# Nanobody substitutions at the surface of a Treponema excisionase family protein

## The starting interface

The starting design is a 126-residue nanobody (VHH) set against a largely helical surface of an excisionase family DNA binding protein from Treponema. All structures and outcomes here are computed, and none has been tested in the laboratory.

Target: MAEEKSEIFDEILTTAEAAKYLKLSEQVVRRLDIPKMREGQIVRYRKKDLEAWVEARMQTVPEESPEA

Starting design: EVQLLESGGGLVQAGDSLRLSCAASGRTDRIIRMGWFRQAPGKEREFVAAIMLLSGTTYYADSVKGRFTISRDNAKNTVYLQMNSLKPEDTAIYYCAAAELRYDPRTLVVRPKYYWGQGTQVTVSS

In silico complex, binder last:
């Protein structure tokens, strides 16, 4: 039987891990409108929500570059 | 500040394979995503594939899914595009792209910053 693990879509990150993932400071990450999971005063992030947030800000077809 | 050098392009026959490489140098410590775009004559540049560097999550355009594979060698700051079952429609200049997030503390806005290679030609003949 294969082990059932939801590692790609359900991986849960601390604020420090999210900051490392995005290459931003923890203070900046806390200010972003990324969905947060709260357990009392502890904040967690789903990896899929971080990736969706990045996709929304990163163009898959960026502005034209005038490179010749 | 970030330089991208593509290699591996060339002229091949339909059905052949090619492997493109893109080596990043300079201030690469802030790059979070690398990938490939292509531009065929008379067409707009289009997305091909991307990889998130820390997690390894990959993304592909529908036109290449199942035929192309993007991968990364973290030790060399290099990404690869393995292109199998090439078709004449894959003929294009292939551009490597790298991206970072930039924070402006005055406006509190985070915006992407992109870096581009000069491109490598891939030509697939019948």
């Amino acid at each position: 039987m294969a082990e059932e693990k939801s590692e790609i879509f359900d991986e849960i990150l601390t604020t420090a891990e999210a900051a490392k993932y995005l290459k931003l400071s923890e203070q900046v990450v806390r200010r972003l409108d990324i969905p947060k999971m709260r357990e009392g005063q502890i904040v967690r992030y789903r990896k899929k929500d971080l990736e969706a947030w990045v996709e929304a800000r990163m163009q898959t077809v960026p502005e034209e570059s005038p490179e010749a | 500040e970030v330089q991208l050098l593509e290699s591996g392009g060339g002229l091949v026959q339909a059905g052949d394979s090619l492997r493109l490489s893109c080596a990043a140098s300079g201030r690469t410590d802030r790059i979070i995503r690398m990938g490939w775009f292509r531009q065929a004559p008379g067409k707009e540049r289009e997305f091909v594939a991307a990889i998130m560097l820390l997690s390894g999550t990959t993304y592909y355009a529908d036109s290449v899914k199942g035929r192309f594979t993007i991968s990364r060698d973290n030790a060399k700051n290099t990404v690869y595009l393995q292109m199998n079952s090439l078709k004449p429609e894959d003929t294009a200049i292939y551009y490597c792209a790298a991206a970072e997030l930039r924070y402006d503390p005055r406006t509190l806005v985070v915006r992407p910053k992109y870096y581009w290679g000069q491109g490598t030609q891939v030509t697939v003949s019948s």

Numbering is sequential along each chain rather than by an antibody scheme, and residues belong to the nanobody unless labeled as the target's. CDR1 meets target K23, V54, E55 and M58, while CDR2 lies against target Y21 and E51. CDR3 covers a hydrophobic patch that includes target L22, L24, W53 and M58, and framework F37 and W116 reach the loop at target V61 and P62. Each candidate is built on and compared with the baseline, the best design so far.

## CDR1, CDR2 and the helical face

R33I is disfavored by the calculation. In CDR1, R33 forms a salt bridge with target E55 and rests against target M58; with isoleucine, the complex cannot be placed reliably. Losing the charge pair with no compensating change is a plausible cause.

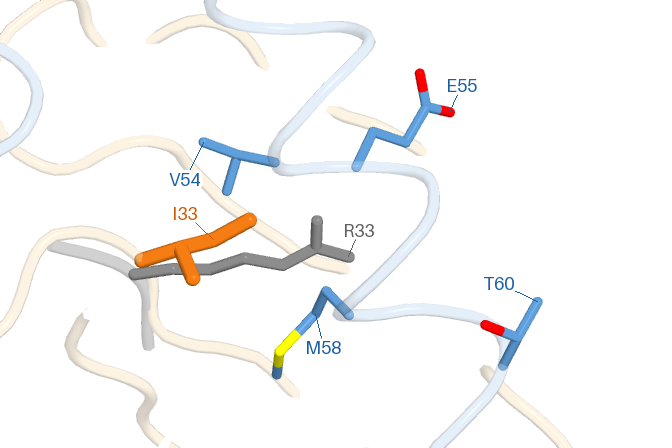
R33I near target V54, E55 and M58, with the old side chain gray, the new one orange and target residues blue. Throughout, dashed lines are the polar contacts of just the one model drawn; the discussion ignores those that don't recur across predictions.

L54F leaves computed binding about level. Either hydrophobic side chain at this CDR2 position lies against target Y21. Y114 gains a hydrogen bond to the target R57 backbone, without evident benefit.

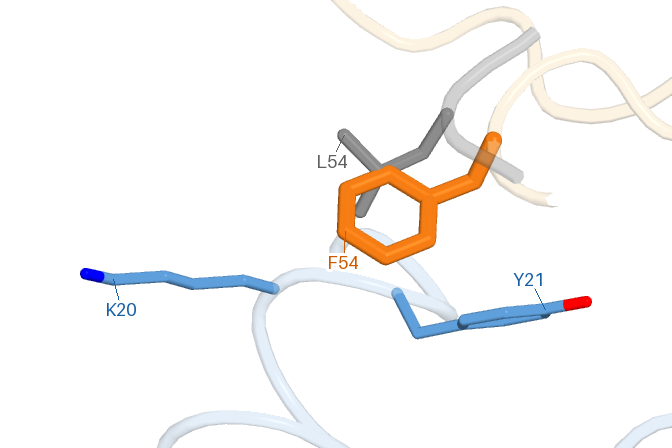
L54F beside target K20 and Y21.

The predicted effect of T57S/Y59V, also in CDR2, is neutral. Serine keeps the hydrogen bond to target E51 but loses threonine's packing, and valine only grazes target E55, where tyrosine made fuller contact. The hydroxyl at 57 may matter more than bulk at either site.

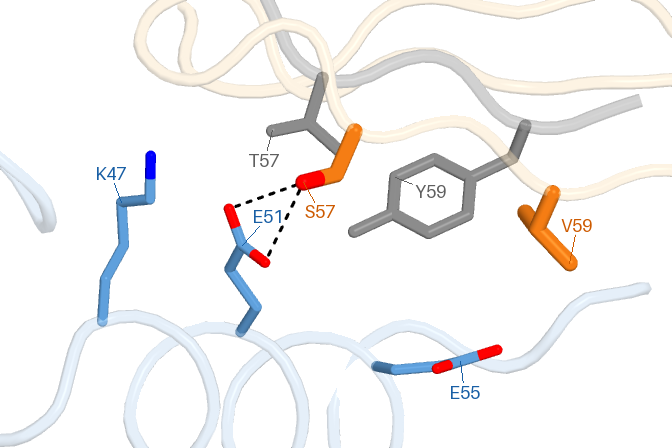
T57S/Y59V with target K47, E51 and E55.

R30W/R33K/E100W underperforms severely in silico, yielding no dependable binding mode. It replaces the arginines that bond to the target K23 backbone and E55, and puts a large ring in CDR3 where glutamate brushed target M58. Lost polar contacts or crowding could be responsible, but the substitutions cannot be separated.

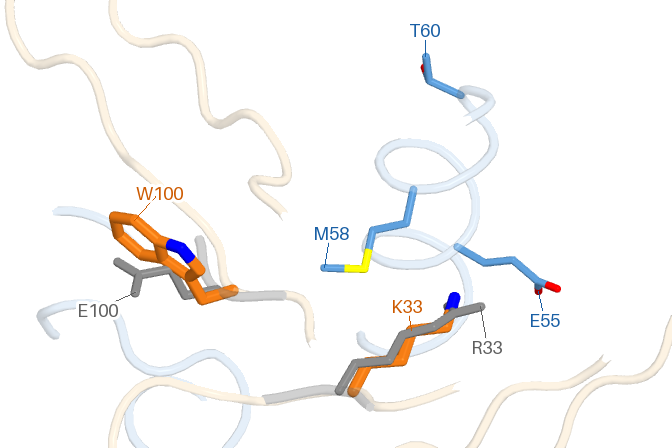
R33K and E100W near target E55, M58 and T60.

With S55D, computed binding goes down. The CDR2 serine hydrogen-bonds to target Y21 and E51. Aspartate trades these bonds for a salt bridge with target K47, but its negative charge sits close to target E51, and the repulsion and lost bonds probably outweigh the gain.

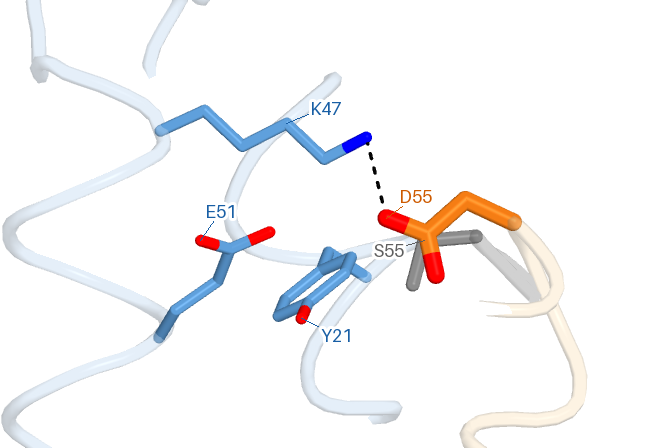
S55D among target Y21, K47 and E51.

## The rim and the hydrophobic patch

Y103F makes no clear difference in silico. Both CDR3 rings pack against target V28, suggesting that the tyrosine hydroxyl contributes little.

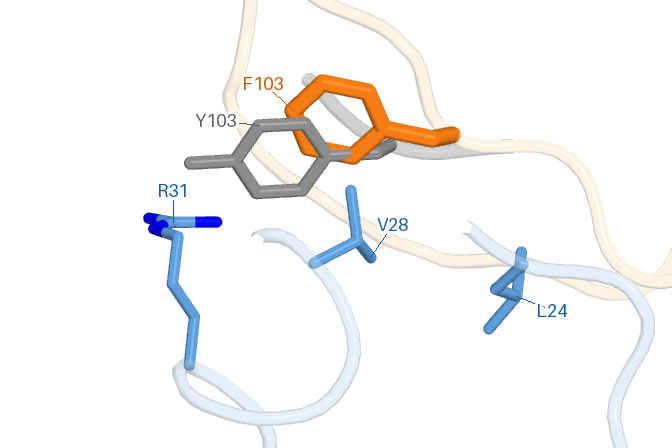
Y103F near target L24, V28 and R31.

The calculation is indifferent to T58A. Neither side chain at this CDR2 position makes a persistent contact with the target.

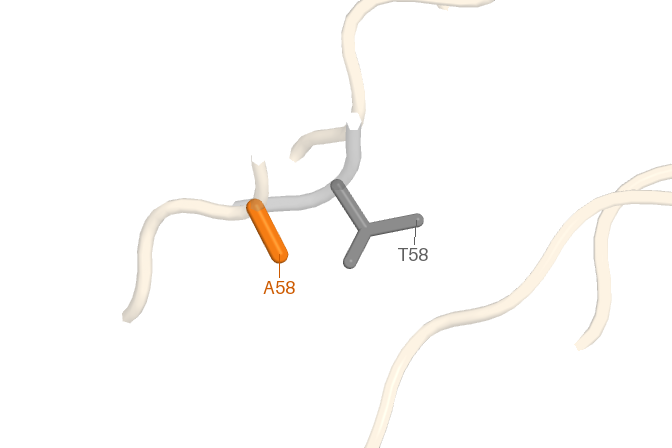
T58A, with no target residue close enough to be drawn.

For L108Y, computed binding holds steady. Tyrosine lies against target R31, which the CDR3 leucine only skims. Aromatic rings often pair well with arginine, but this added contact brings no apparent advantage.

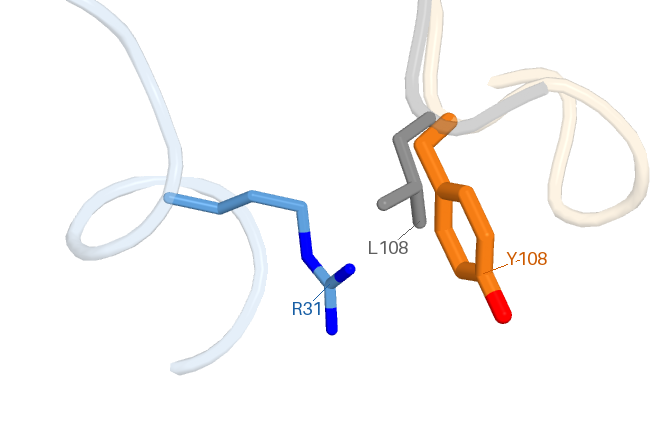
L108Y beside target R31.

The predicted effect of Y59D/V110L is strongly negative, and the nanobody's placement becomes uncertain. Aspartate brings a like charge to the position facing target E55, while leucine enlarges a CDR3 valine nestled among target L24, L32 and W53. Repulsion, crowding or both could account for the result.

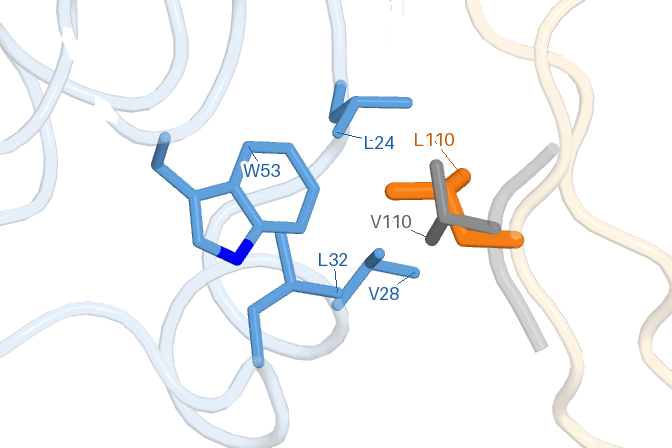
V110L among target L24, V28, L32 and W53.

D29S/R30S/I31T performs on a par with the baseline in silico. Position 29 keeps its hydrogen bond to target K23, which uses the nanobody backbone. The R30 hydrogen bond is lost and position 31 remains marginal, so these CDR1 side chains appear dispensable. The baseline is still the starting design.

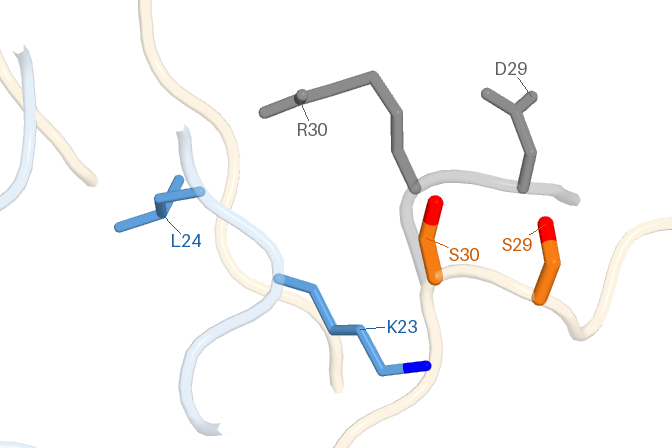
D29S and R30S near target K23 and L24.

## Around target M58

Computed binding goes down with L54F/A99M. F54 still meets target Y21, and M99 in CDR3 touches target M58 as alanine did. However, I32 and L101 lose contact with target M58, and the salt bridge from R33 to target E55 disappears. Since L54F alone is neutral, the likelier cause is the longer methionine displacing its neighbors.

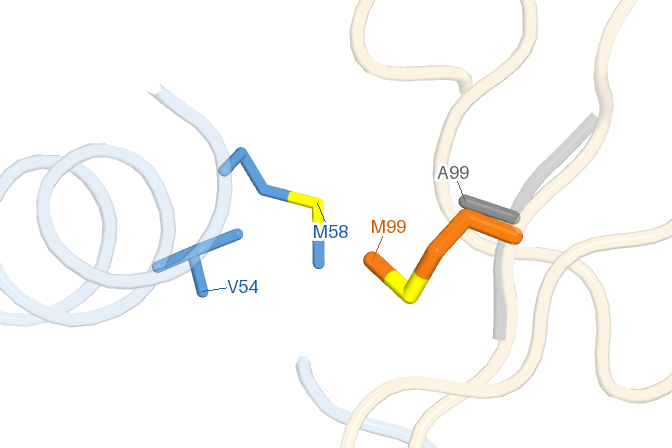
A99M next to target V54 and M58.

T57Y/P112Y is heavily disfavored by the calculation, which finds no convincing arrangement of the complex. It replaces the small hydrogen-bonding partner of target E51 and the rigid CDR3 proline resting on target M58. Either site may lack room for tyrosine.

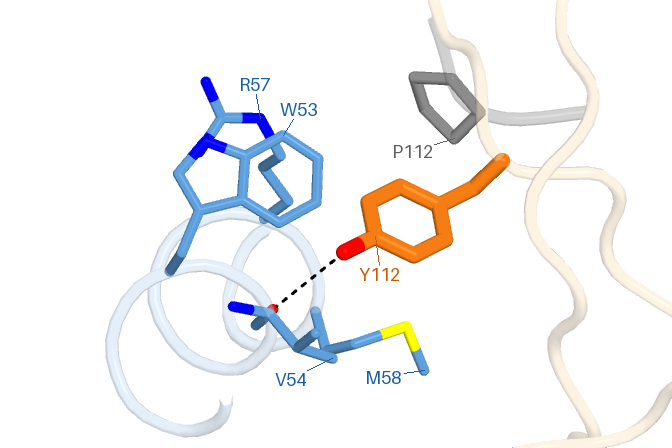
P112Y near target W53, V54, R57 and M58.

R33I/A99M outperforms the baseline in silico and replaces it. The salt bridge is gone, but I33 packs against target V54 and M58, and M99 spans target R57 and M58. F37 now reaches target M58, while Y114 bonds to the target R57 backbone and touches target V61. In exchange, I32 and L101 leave target M58, and V110 leaves target W53.

Each substitution was disfavored in a candidate lacking the other, so they appear to cooperate. The shorter isoleucine may make room for methionine, allowing hydrophobic packing to compensate for the charge pair.

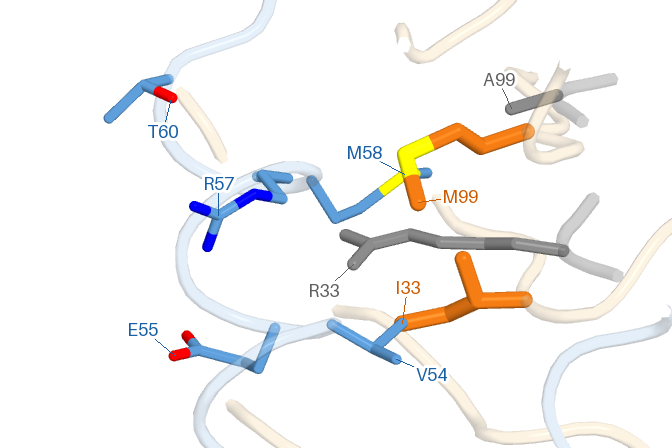
R33I/A99M with target V54, E55, R57 and M58.

M34D/Y59N/M99K sends computed binding sharply down, with no well-defined complex. Lysine puts a charge into the packing at target R57 and M58, and asparagine replaces the ring against target E55. M34 hardly contacts the target and typically points into the nanobody core, where aspartate could disturb folding. Their individual shares are unresolved.

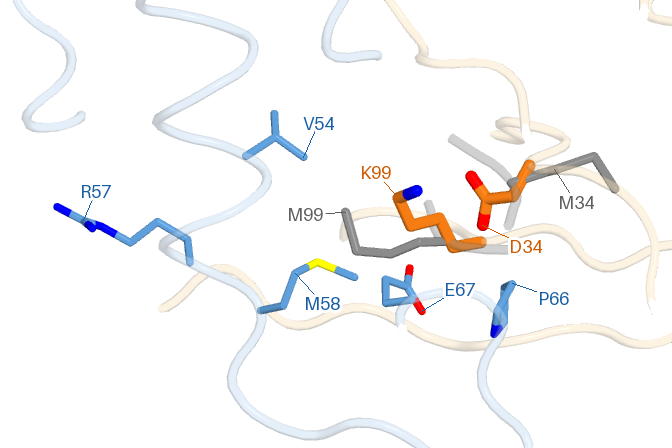
M99K and M34D with target V54, R57 and M58.

The predicted effect of Y114H is positive, and it joins the baseline. The CDR3 tyrosine bonds to the target R57 backbone and lies against target V61 and P62. Histidine bonds to the backbone of both target R57 and M58 and packs against the latter, while P112 gains contact with target R57. The smaller polar ring may better suit the end of this helix, where backbone carbonyls are typically available.

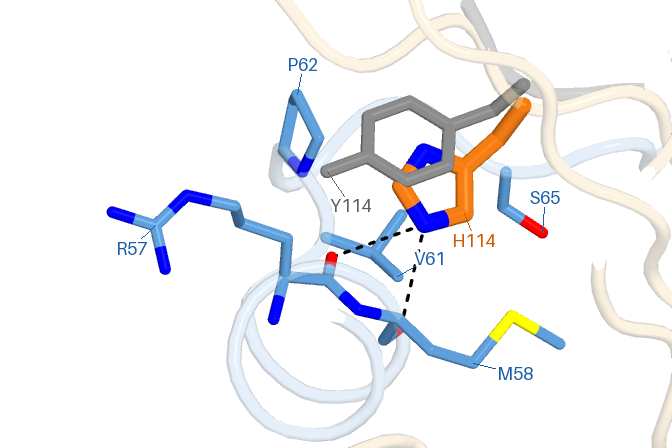
Y114H near target R57, M58, V61 and P62.

## CDR2 against target Y21 and E55

L54F/T58A/Y59V is favored by the calculation and becomes the baseline. F54 keeps the contact with target Y21, and A58 stays clear of the target. V59 packs against target E55 but loses the packing and backbone hydrogen bond that Y59 had by now formed with target E51. M52 shifts from target Y21 toward E55, and S55 loses its bond to target Y21.

All three substitutions appeared in neutral candidates built on the starting design. The contacts do not explain the gain, and no single substitution can be credited.

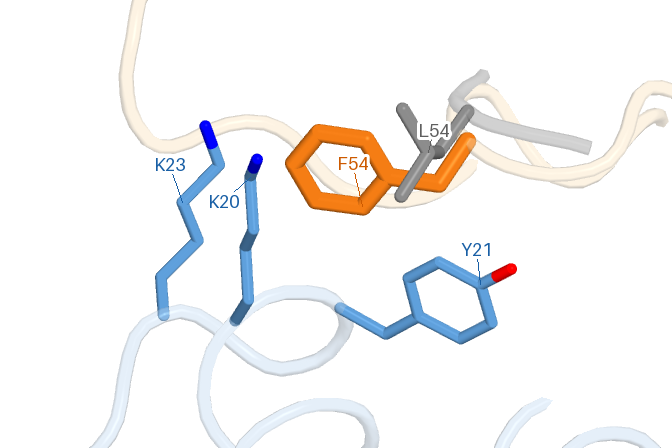
L54F near target K20, Y21 and K23.

## The resulting complex

The best design carries R33I/L54F/T58A/Y59V/A99M/Y114H. It far outperforms the starting design in silico, and its interface is predicted with confidence.

Final design: EVQLLESGGGLVQAGDSLRLSCAASGRTDRIIIMGWFRQAPGKEREFVAAIMLFSGTAVYADSVKGRFTISRDNAKNTVYLQMNSLKPEDTAIYYCAAMELRYDPRTLVVRPKHYWGQGTQVTVSS

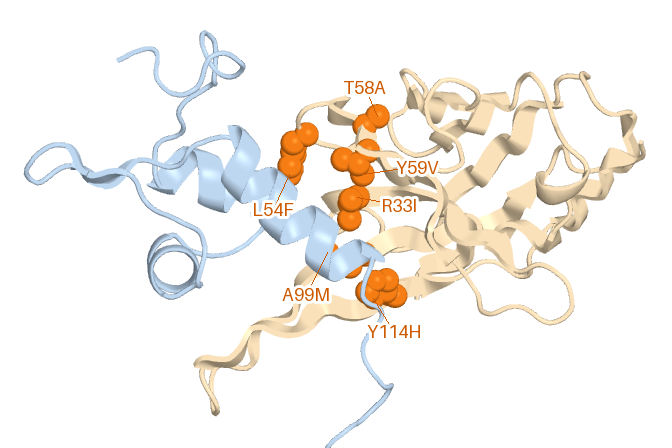
The final complex, with the target pale blue, the nanobody pale orange and side chains that differ from the start as orange spheres.

## What the target asks of a binder

The predictions favor hydrophobic packing around target V54 and M58, supplied by I33 and M99 together and supported by F37. Histidine is preferred to tyrosine at 114, where it bonds to the target R57 and M58 backbone. L101 and V110 cover the patch formed by target L22, L24, L32 and W53, an aromatic ring at 103 meets target V28, and P112 and W116 reach the adjoining target P62 and V61, respectively.

In CDR2, the modelled interface suits small, uncharged hydroxyl side chains at 55 and 57 for target E51, leucine or phenylalanine at 54 for target Y21, and valine or tyrosine at 59 for target E55. Positions 29 to 31, 58 and 108 tolerate the substitutions tried.

The calculation argues against aspartate at 55 and against introducing I33 or M99 without the other. Charge at 34, 59 or 99 and extra bulk at 57, 100, 110 or 112 also warrant caution, although that evidence comes only from candidates with several substitutions.